A tryptophan, sitting beside a proline at the start of a helix, marks this site on a phosphoribosyltransferase domain-containing protein from Saezia sanguinis. A neighboring helix of the target adds a nonpolar strip of valine, leucine and methionine, bordered by polar side chains. The binder is a 64-residue minibinder that faces this surface with two helices and the loop between them.

Target sequence: MPATAQQICGQCLTHPFAFDATIAAVPYTDPWRQLVQRFKFHQGTEYARVIAQLMQMAITQHLNDNRPDLIVPIAAAPSRMRERGYNQAWEIARPLAKLLQLPCASNVLIRTHEHDSQTHRKRKERFKALRHAFTASPRWHDRLAEKHIALVDDVMTTGATLDAAARALKAAGAGKVSAWVFARTPEQRNQR

Starting binder sequence: MDKEYSKKIDKIFEEILKSLEKALALNNESGPFLIAIAKHVKKHNPPKKKVAKKLLKRIKKKLK

Predicted complex (target, then binder):
């Protein structure tokens, strides 16, 4: 599994992730954390572009050997869409795809369930609760086969959401899935 | 370090600067982000030190 410049996802000591590689542009610490917060809660087109440009810089270092066929944002939960009216991951993925000259699509993943009562549970329970949270749209069935897909999200914590999305894409026949995130929390593993 | 790679990174820097200058016109609180970005690039792309120095100078001018 190729290592990223920022993090080696295969360093997780629980179950292997379904995604094959991870690129994170910055650590999830200030002032990057504050930038993410402003992007989420402001009219943040300029912030979304800055986030995409920082991701472009990190990704460009690895792109020659690892160019995806399609950029796909993590699908937002329905409650989040009702509350905010937009998908943060798509607002990053769209300009990022333009900057990298790669195709992107916002309708590849479908969020099949919303399990907000599960979000307060322990790490293991979050992975289990999200395991079936996504499916690939039937419209994309033939277009995903053996493709390299780059999943985009703003922040990676445990990787549970990205893992669930990657599992859905692989179930639909994707060959390789990379995780491209703006910010990643440092992971301190407690022994379990 | 490849000259072509350095040109790509220089161009990305200039575009980031344009985006950040627009953000500063909209929000004076963008200065710390500009400084953090310049430091991040300087730290992780050593052939880019001259560009990072220029960027930092421009940002300091804009903040005052």
């Amino acid at each position: 599994m190729p290592a990223t410049a920022q993090q080696i996802c295969g360093q997780c000591l629980t179950h292997p992730f379904a995604f094959d590689a991870t690129i994170a542009a910055v650590p999830y610490t200030d002032p990057w954390r504050q930038l993410v917060q402003r992007f989420k809660f402001h009219q943040g087109t300029e912030y979304a572009r800055v986030i995409a440009q920082l991701m472009q810089m990190a990704i460009t270092q690895h792109l020659n050997d690892n160019r995806p066929d399609l950029i796909v944002p993590i699908a937002a939960a329905p409650s989040r869409m009702r509350e905010r009216g937009y998908n943060q991951a798509w607002e990053i993925a769209r300009p990022l795809a333009k900057l990298l000259q790669l195709p992107c699509a916002s309708n590849v993943l479908i969020r099949t369930h919303e399990h907000d009562s599960q979000t307060h549970r322990k790490r293991k329970e979050r992975f289990k609760a999200l395991r079936h949270a996504f499916t690939a749209s039937p419209r994309w069935h033939d277009r995903l086969a053996e493709k390299h897909i780059a999943l985009v999200d703003d922040v990676m914590t445990t990787g549970a959401t990205l893992d669930a999305a990657a599992r859905a894409l692989k179930a639909a026949g994707a060959g390789k899935v990379s995780a491209w995130v703006f910010a990643r929390t440092p992971e301190q593993r407690n022994q379990r | 370090m490849d000259k072509e790679y350095s040109k790509k990174i220089d161009k990305i820097f200039e575009e980031i600067l344009k985006s950040l200058e627009k953000a500063l016109a909209l929000n004076n609180e963008s200065g710390p982000f500009l400084i953090a970005i310049a430091k991040h690039v300087k730290k992780h792309n050593p052939p880019k030190k001259k560009v990072a120095k220029k960027l930092l100078k421009r940002i300091k001018k804009k903040l005052k």

All structures and outcomes described here are computed, and none is a laboratory measurement. Each candidate is made from the template, meaning the best design so far, and compared with it.

## Candidate 1: position 16

Binder Ile16, which lies in the first helix against target Gln53 and Leu54, is mutated to Thr. Predicted binding is weaker. Thr keeps both neighbors, but binder Ile37 loses target Leu54, and binder His40 loses its hydrogen bond to the target's Ala25 backbone. In this template, the smaller side chain may alter how the second helix settles.

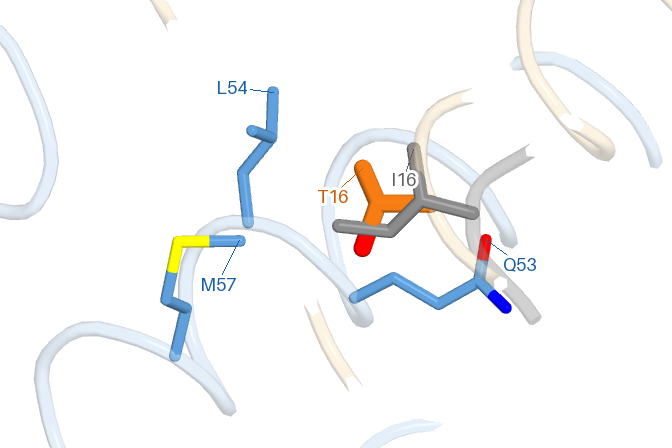
Ile16 to Thr near target Gln53, Leu54 and Met57, with the old side chain gray, the new one orange and target residues blue. The close-ups each come from a single predicted structure, whose polar contacts are dashed; a bond that most other predictions lack is treated as absent in the text.

## Candidate 2: position 40

His40 to Ala removes the second-helix side chain that hydrogen-bonds to the backbone of target Ala25. The mutation is predicted to be beneficial and enters the template. Ala40 rests against target Pro31 and Trp32, which also gain contact with binder Ile37 and Val41, respectively, while losing binder Ala36. A small side chain probably lets this part of the helix fit more closely around the two rings.

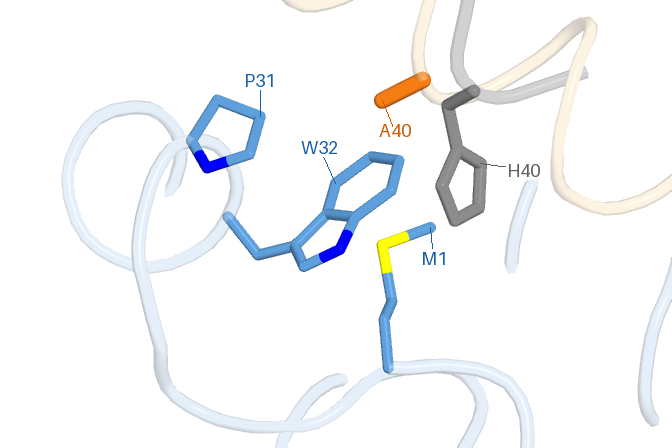
His40 to Ala near target Met1, Pro31 and Trp32, with the old binder laid onto the new pose.

## Candidate 3: position 30

Ser30 to Asp changes a binder loop residue that has no stable contact with the target. Predicted affinity increases, and this candidate becomes the template. Asp30 forms a salt bridge with target Arg38 and a hydrogen bond with target Tyr47. Its carboxylate likely anchors the loop by pairing with a positive charge and a hydroxyl at once.

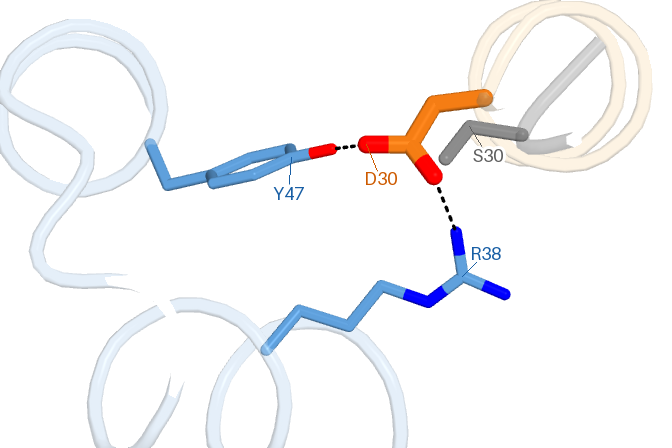
Ser30 to Asp with target Arg38 and Tyr47.

## Candidate 4: positions 26, 33 and 41

The mutations are Leu26 to His, Phe33 to Tyr and Val41 to Ile. In the template, Leu26 grazes target Glu46, Phe33 lies against target Gln34, Leu35 and Arg38, and Val41 meets target Trp32 and Leu54. The combination is computed to be unfavorable and is dropped. Tyr33 loses Leu35, while the other positions keep their partners. The added hydroxyl may fit poorly near that leucine, although its effect is not isolated.

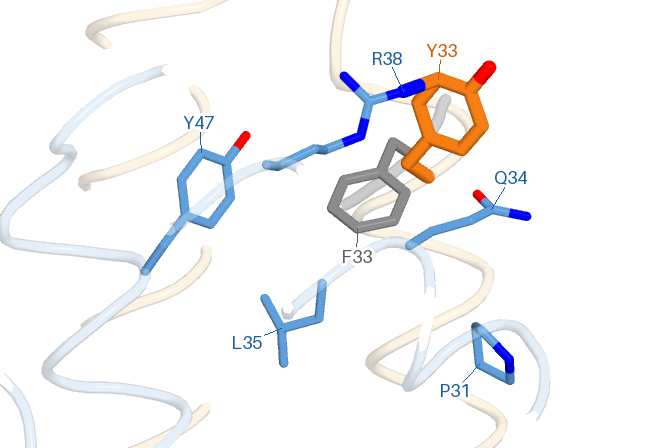
Phe33 to Tyr among target Pro31, Gln34, Leu35, Arg38 and Tyr47.

## Candidate 5: positions 19, 30 and 41

Ser19 to Met and Asp30 to Gln accompany Val41 to Ile. Ser19 hydrogen-bonds to target Gln53, Asp30 links target Arg38 and Tyr47, and Val41 touches target Trp32 and Leu54. Predicted binding is much weaker, so the template stays.

Met19 gives up the hydrogen bond and leans on target Arg49, and binder Glu15 loses its backbone hydrogen bond with Gln53. Gln30 keeps Tyr47 but cannot form the salt bridge, and Ile41 loses Leu54. The missing polar interactions are a plausible cause, though no single mutation can be blamed.

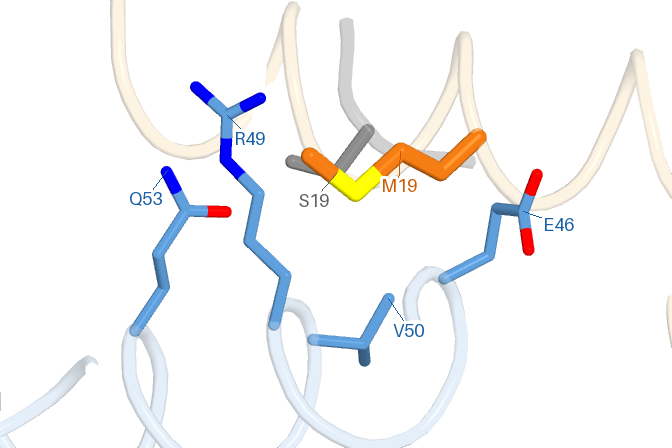
Ser19 to Met near target Glu46, Arg49, Val50 and Gln53.

## Candidate 6: position 26

Binder Leu26, in marginal contact with target Glu46, is mutated to Lys. The change is predicted to be neutral and is not kept. Lys26 lies along Glu46 and forms a salt bridge with it. At the edge of the interface, such a pair may only repay the cost of displacing water and ordering a flexible side chain.

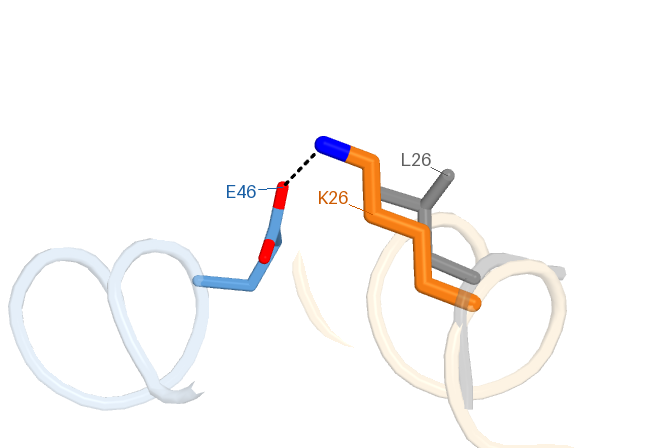
Leu26 to Lys beside target Glu46.

## Candidate 7: position 9

Ile9 to Asn replaces a first-helix residue that rests on target Met57. Predicted affinity is essentially unchanged, and the template keeps Ile. Asn9 only brushes the methionine, suggesting that this nonpolar contact contributes little.

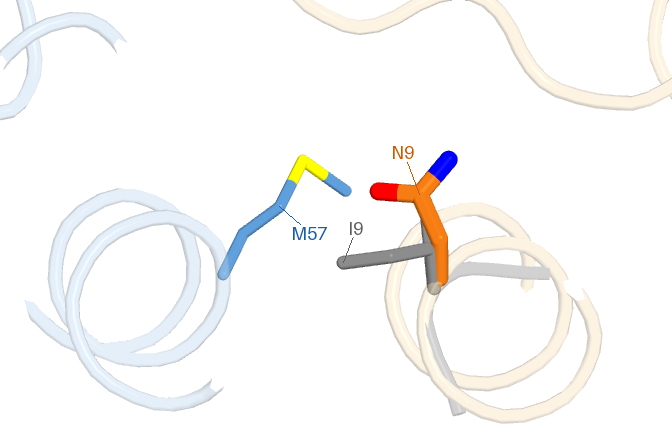
Ile9 to Asn beside target Met57.

## Candidate 8: positions 23, 33 and 40

This candidate combines Ala23 to Val, Phe33 to Tyr and Ala40 to Leu. Ala23 just reaches target Glu46, Phe33 contacts target Gln34, Leu35 and Arg38, and Ala40 sits on target Pro31 and Trp32. The set is expected to hurt and is discarded.

Val23 contacts target Glu46 and Tyr47, Tyr33 hydrogen-bonds to the backbone of Pro31 and Leu35, and Leu40 keeps the alanine's partners. However, binder Val41 loses target Trp32 and Leu54, and binder His44 loses a hydrogen bond to the target's Ala25 backbone. The bulkier Leu40 may lift this end of the helix, though the other mutations could contribute.

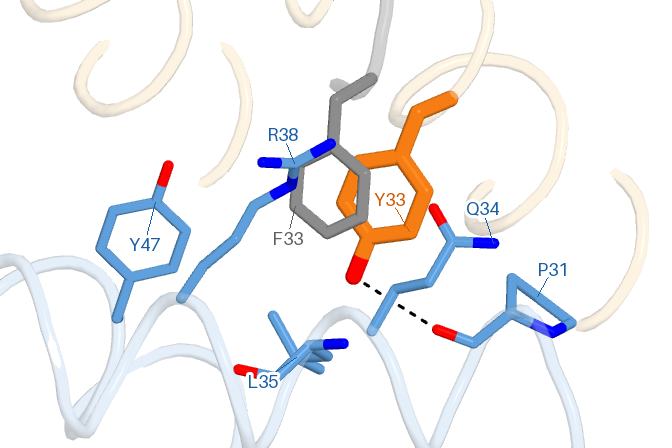
Phe33 to Tyr with target Pro31, Gln34, Leu35, Arg38 and Tyr47.

## Candidate 9: positions 3, 5 and 37

Lys3 to Glu, Tyr5 to Val and Ile37 to Leu are made together. Lys3 has no persistent target contact, Tyr5 touches and hydrogen-bonds to target Gln61, and Ile37 lies among target Pro31, Trp32 and Leu35. Predicted binding is stronger, and all three mutations enter the template.

Glu3 still has no steady partner, Val5 only skims target Thr60, Gln61 and Asn64, and Leu37 keeps the same neighbors. Binder Ile9 gains contact with target Thr60. Leucine may fit the nonpolar patch better, or the first helix may reseat, but the contacts do not identify the cause.

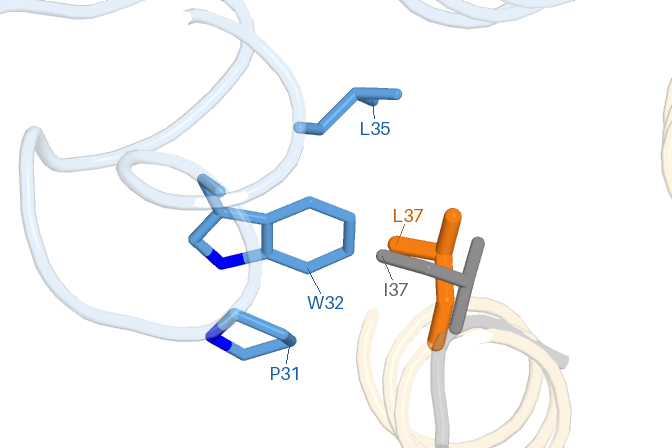
Ile37 to Leu among target Pro31, Trp32 and Leu35.

## Candidate 10: position 36

Binder Ala36, which lightly touches target Pro31, is mutated to Thr. The computed effect is neutral, leaving the template as it is. Thr36 makes similarly faint contact, so its extra atoms probably find little to engage.

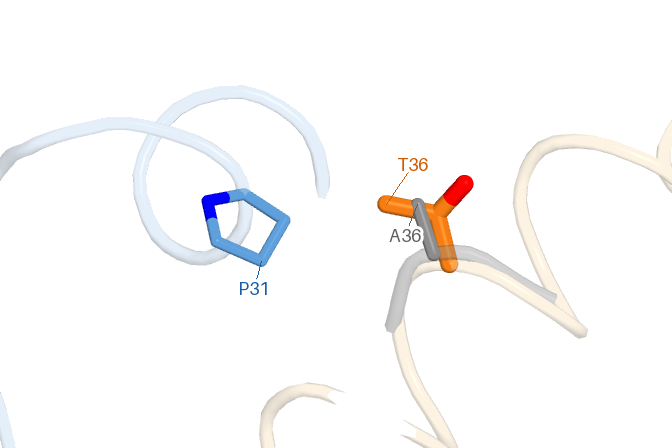
Ala36 to Thr beside target Pro31.

## Candidate 11: position 44

His44 to Gln alters a binder residue that hydrogen-bonds to the backbone of target Ala25 and lies against target Val26 and Trp32. Predicted binding is about the same, and His is retained. Gln44 preserves the hydrogen bond without the other contacts, suggesting that the ring is dispensable.

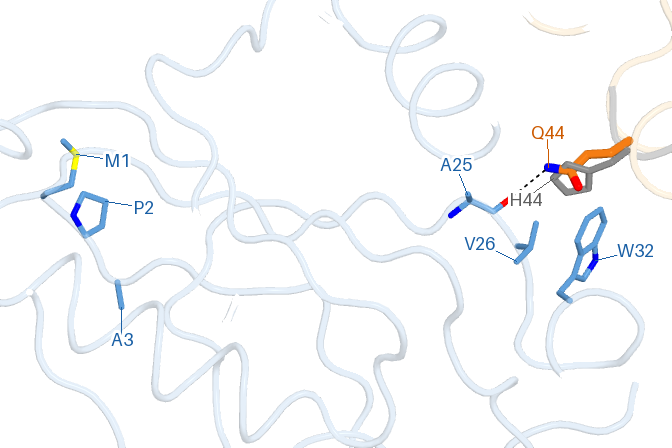
His44 to Gln near target Met1, Pro2, Ala3, Ala25, Val26 and Trp32.

## Candidate 12: position 13

Binder Phe13, now in slight contact with target Met57, is mutated to Met. This is expected neither to help nor to hurt and is not adopted. Met13 and binder Ile16 both settle against Met57, while binder Glu15 loses its backbone hydrogen bond with target Gln53. The gains and loss may cancel.

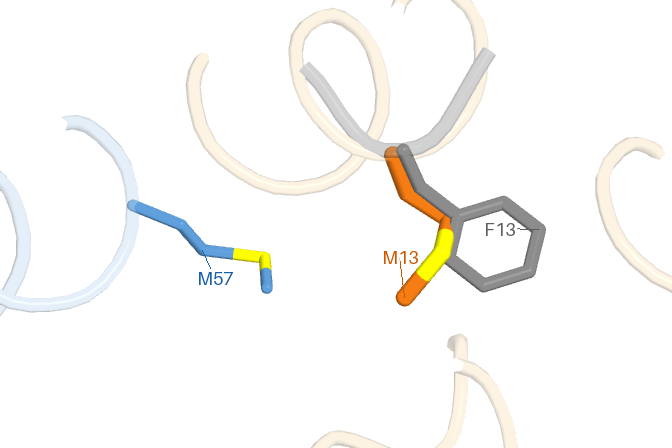
Phe13 to Met beside target Met57.

## Candidate 13: position 16

Ile16 to Thr recurs in the current template, where Ile16 still contacts target Gln53 and Leu54. This time it is predicted to be neutral, and Ile stays. Thr16 touches target Gln53 and Met57, and no contacts are lost elsewhere, unlike in candidate 1. The intervening mutations may have made the second helix less dependent on this position.

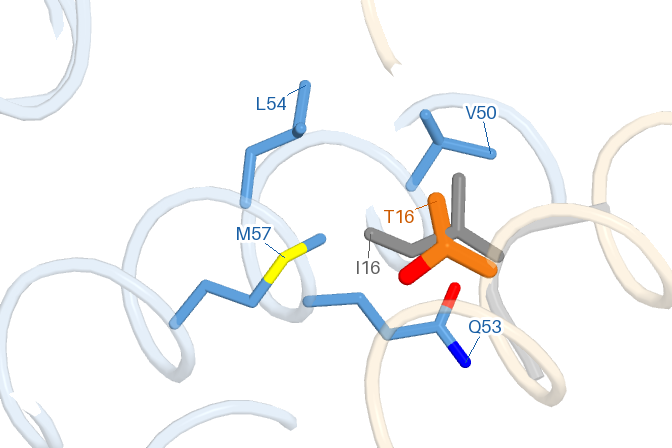
Ile16 to Thr near target Val50, Gln53, Leu54 and Met57.

## Candidate 14: position 20

Leu20 to Asp changes the binder residue resting on target Val50. Predicted affinity decreases sharply, and the mutation is rejected. The candidate cannot be placed reliably on the target, so its contacts are unknown. A short, charged side chain would probably be costly to bury against valine, and Asp may also destabilize the helix.

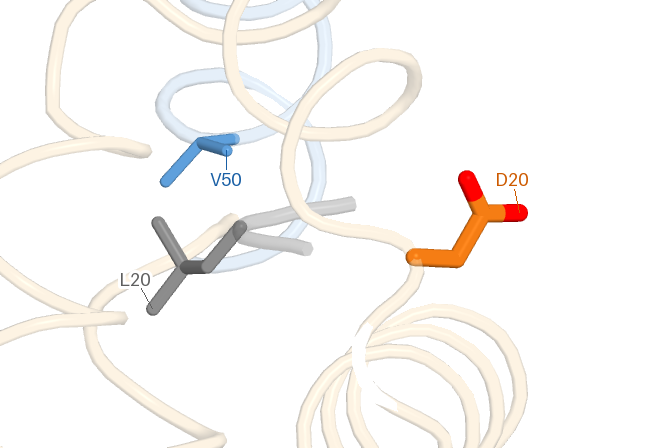
Leu20 to Asp beside target Val50, with the candidate laid onto the template's pose.

## Candidate 15: positions 1, 16 and 23

The binder mutations are Met1 to Gly, Ile16 to Glu and Ala23 to Ile. Met1 grazes target Gln61, Ile16 lies against target Gln53 and Leu54, and Ala23 skims target Glu46 and Tyr47. The set is predicted to be deleterious and is not kept.

Gly1 has no stable contact, Glu16 adds target Val50 to its neighbors, and Ile23 engages Glu46 and Tyr47 more fully. Binder Leu37 loses target Pro31. A charge beside Val50 and Leu54 is a plausible liability, but Glu16 is not tested alone.

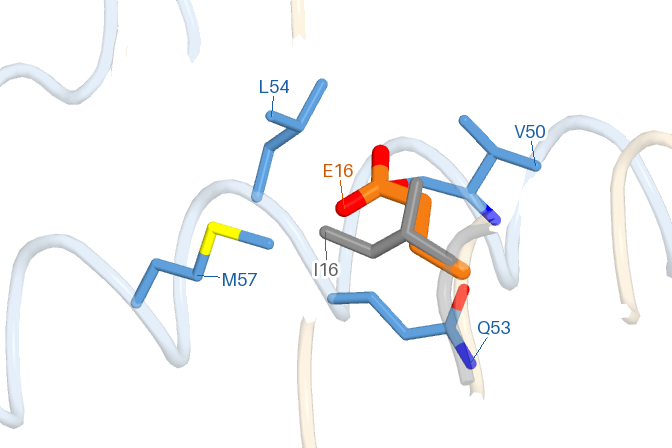
Ile16 to Glu near target Val50, Gln53, Leu54 and Met57.

## Candidate 16: positions 12, 15 and 26

Ile12 to Gln, Glu15 to Arg and Leu26 to Thr are combined. Ile12 contacts target Gln56 and Met57, Glu15 has a backbone hydrogen bond with target Gln53, and Leu26 brushes target Glu46. Predicted affinity holds roughly steady, and the template is unchanged.

Gln12 keeps only Met57, Arg15 grazes Gln53 and Gln56, and Thr26 has no stable partner. Binder Lys8 and Ile9 lose target Thr60, and Ile9 also loses Met57. These contacts appear to matter little.

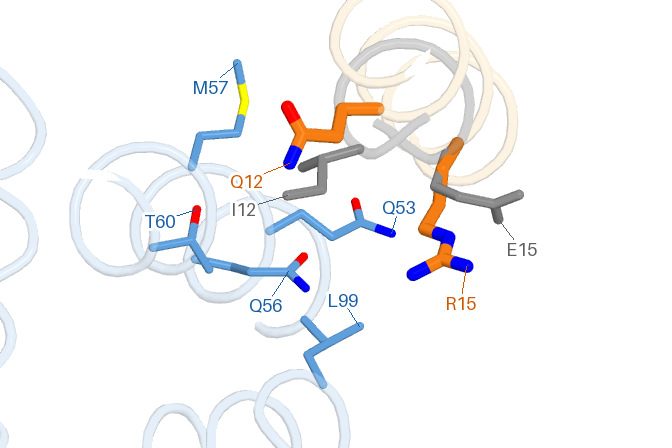
Ile12 to Gln and Glu15 to Arg near target Gln53, Gln56, Met57, Thr60 and Leu99.

## The final design and the site's preferences

The best design is candidate 9, which carries Lys3 to Glu, Tyr5 to Val, Ser30 to Asp, Ile37 to Leu and His40 to Ala. Its predicted binding is much stronger than that of the starting design, and its interface is modelled with confidence.

Final binder sequence: MDEEVSKKIDKIFEEILKSLEKALALNNEDGPFLIALAKAVKKHNPPKKKVAKKLLKRIKKKLK

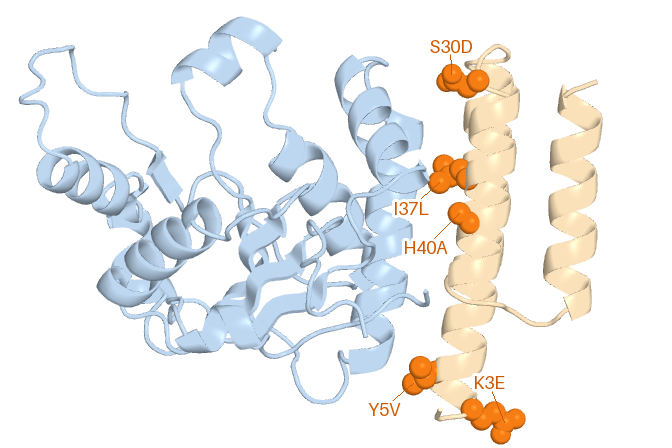
The final complex, with the target pale blue, the binder pale orange and side chains that differ from the start as orange spheres.

The predictions most clearly favor a small residue at binder position 40, against target Pro31 and Trp32, and Asp at position 30, pairing with target Arg38 and Tyr47. They also favor keeping nonpolar Leu20 on target Val50. Binder Phe33, Leu37 and Val41 cover the patch around target Trp32 and Leu35, and Ser19 hydrogen-bonds to target Gln53, although support for these comes only from combined mutations. Ile is the safest choice at position 16, and either His or Gln at position 44 reaches the target's Ala25 backbone.

Binder positions 9, 12, 13, 15, 26 and 36 tolerate the substitutions tried, with no predicted gain. The predictions argue against Asp at position 20 and, less certainly, against Glu at 16, Met at 19, loss of the charge at 30, Tyr at 33 and added bulk at 40 or 41.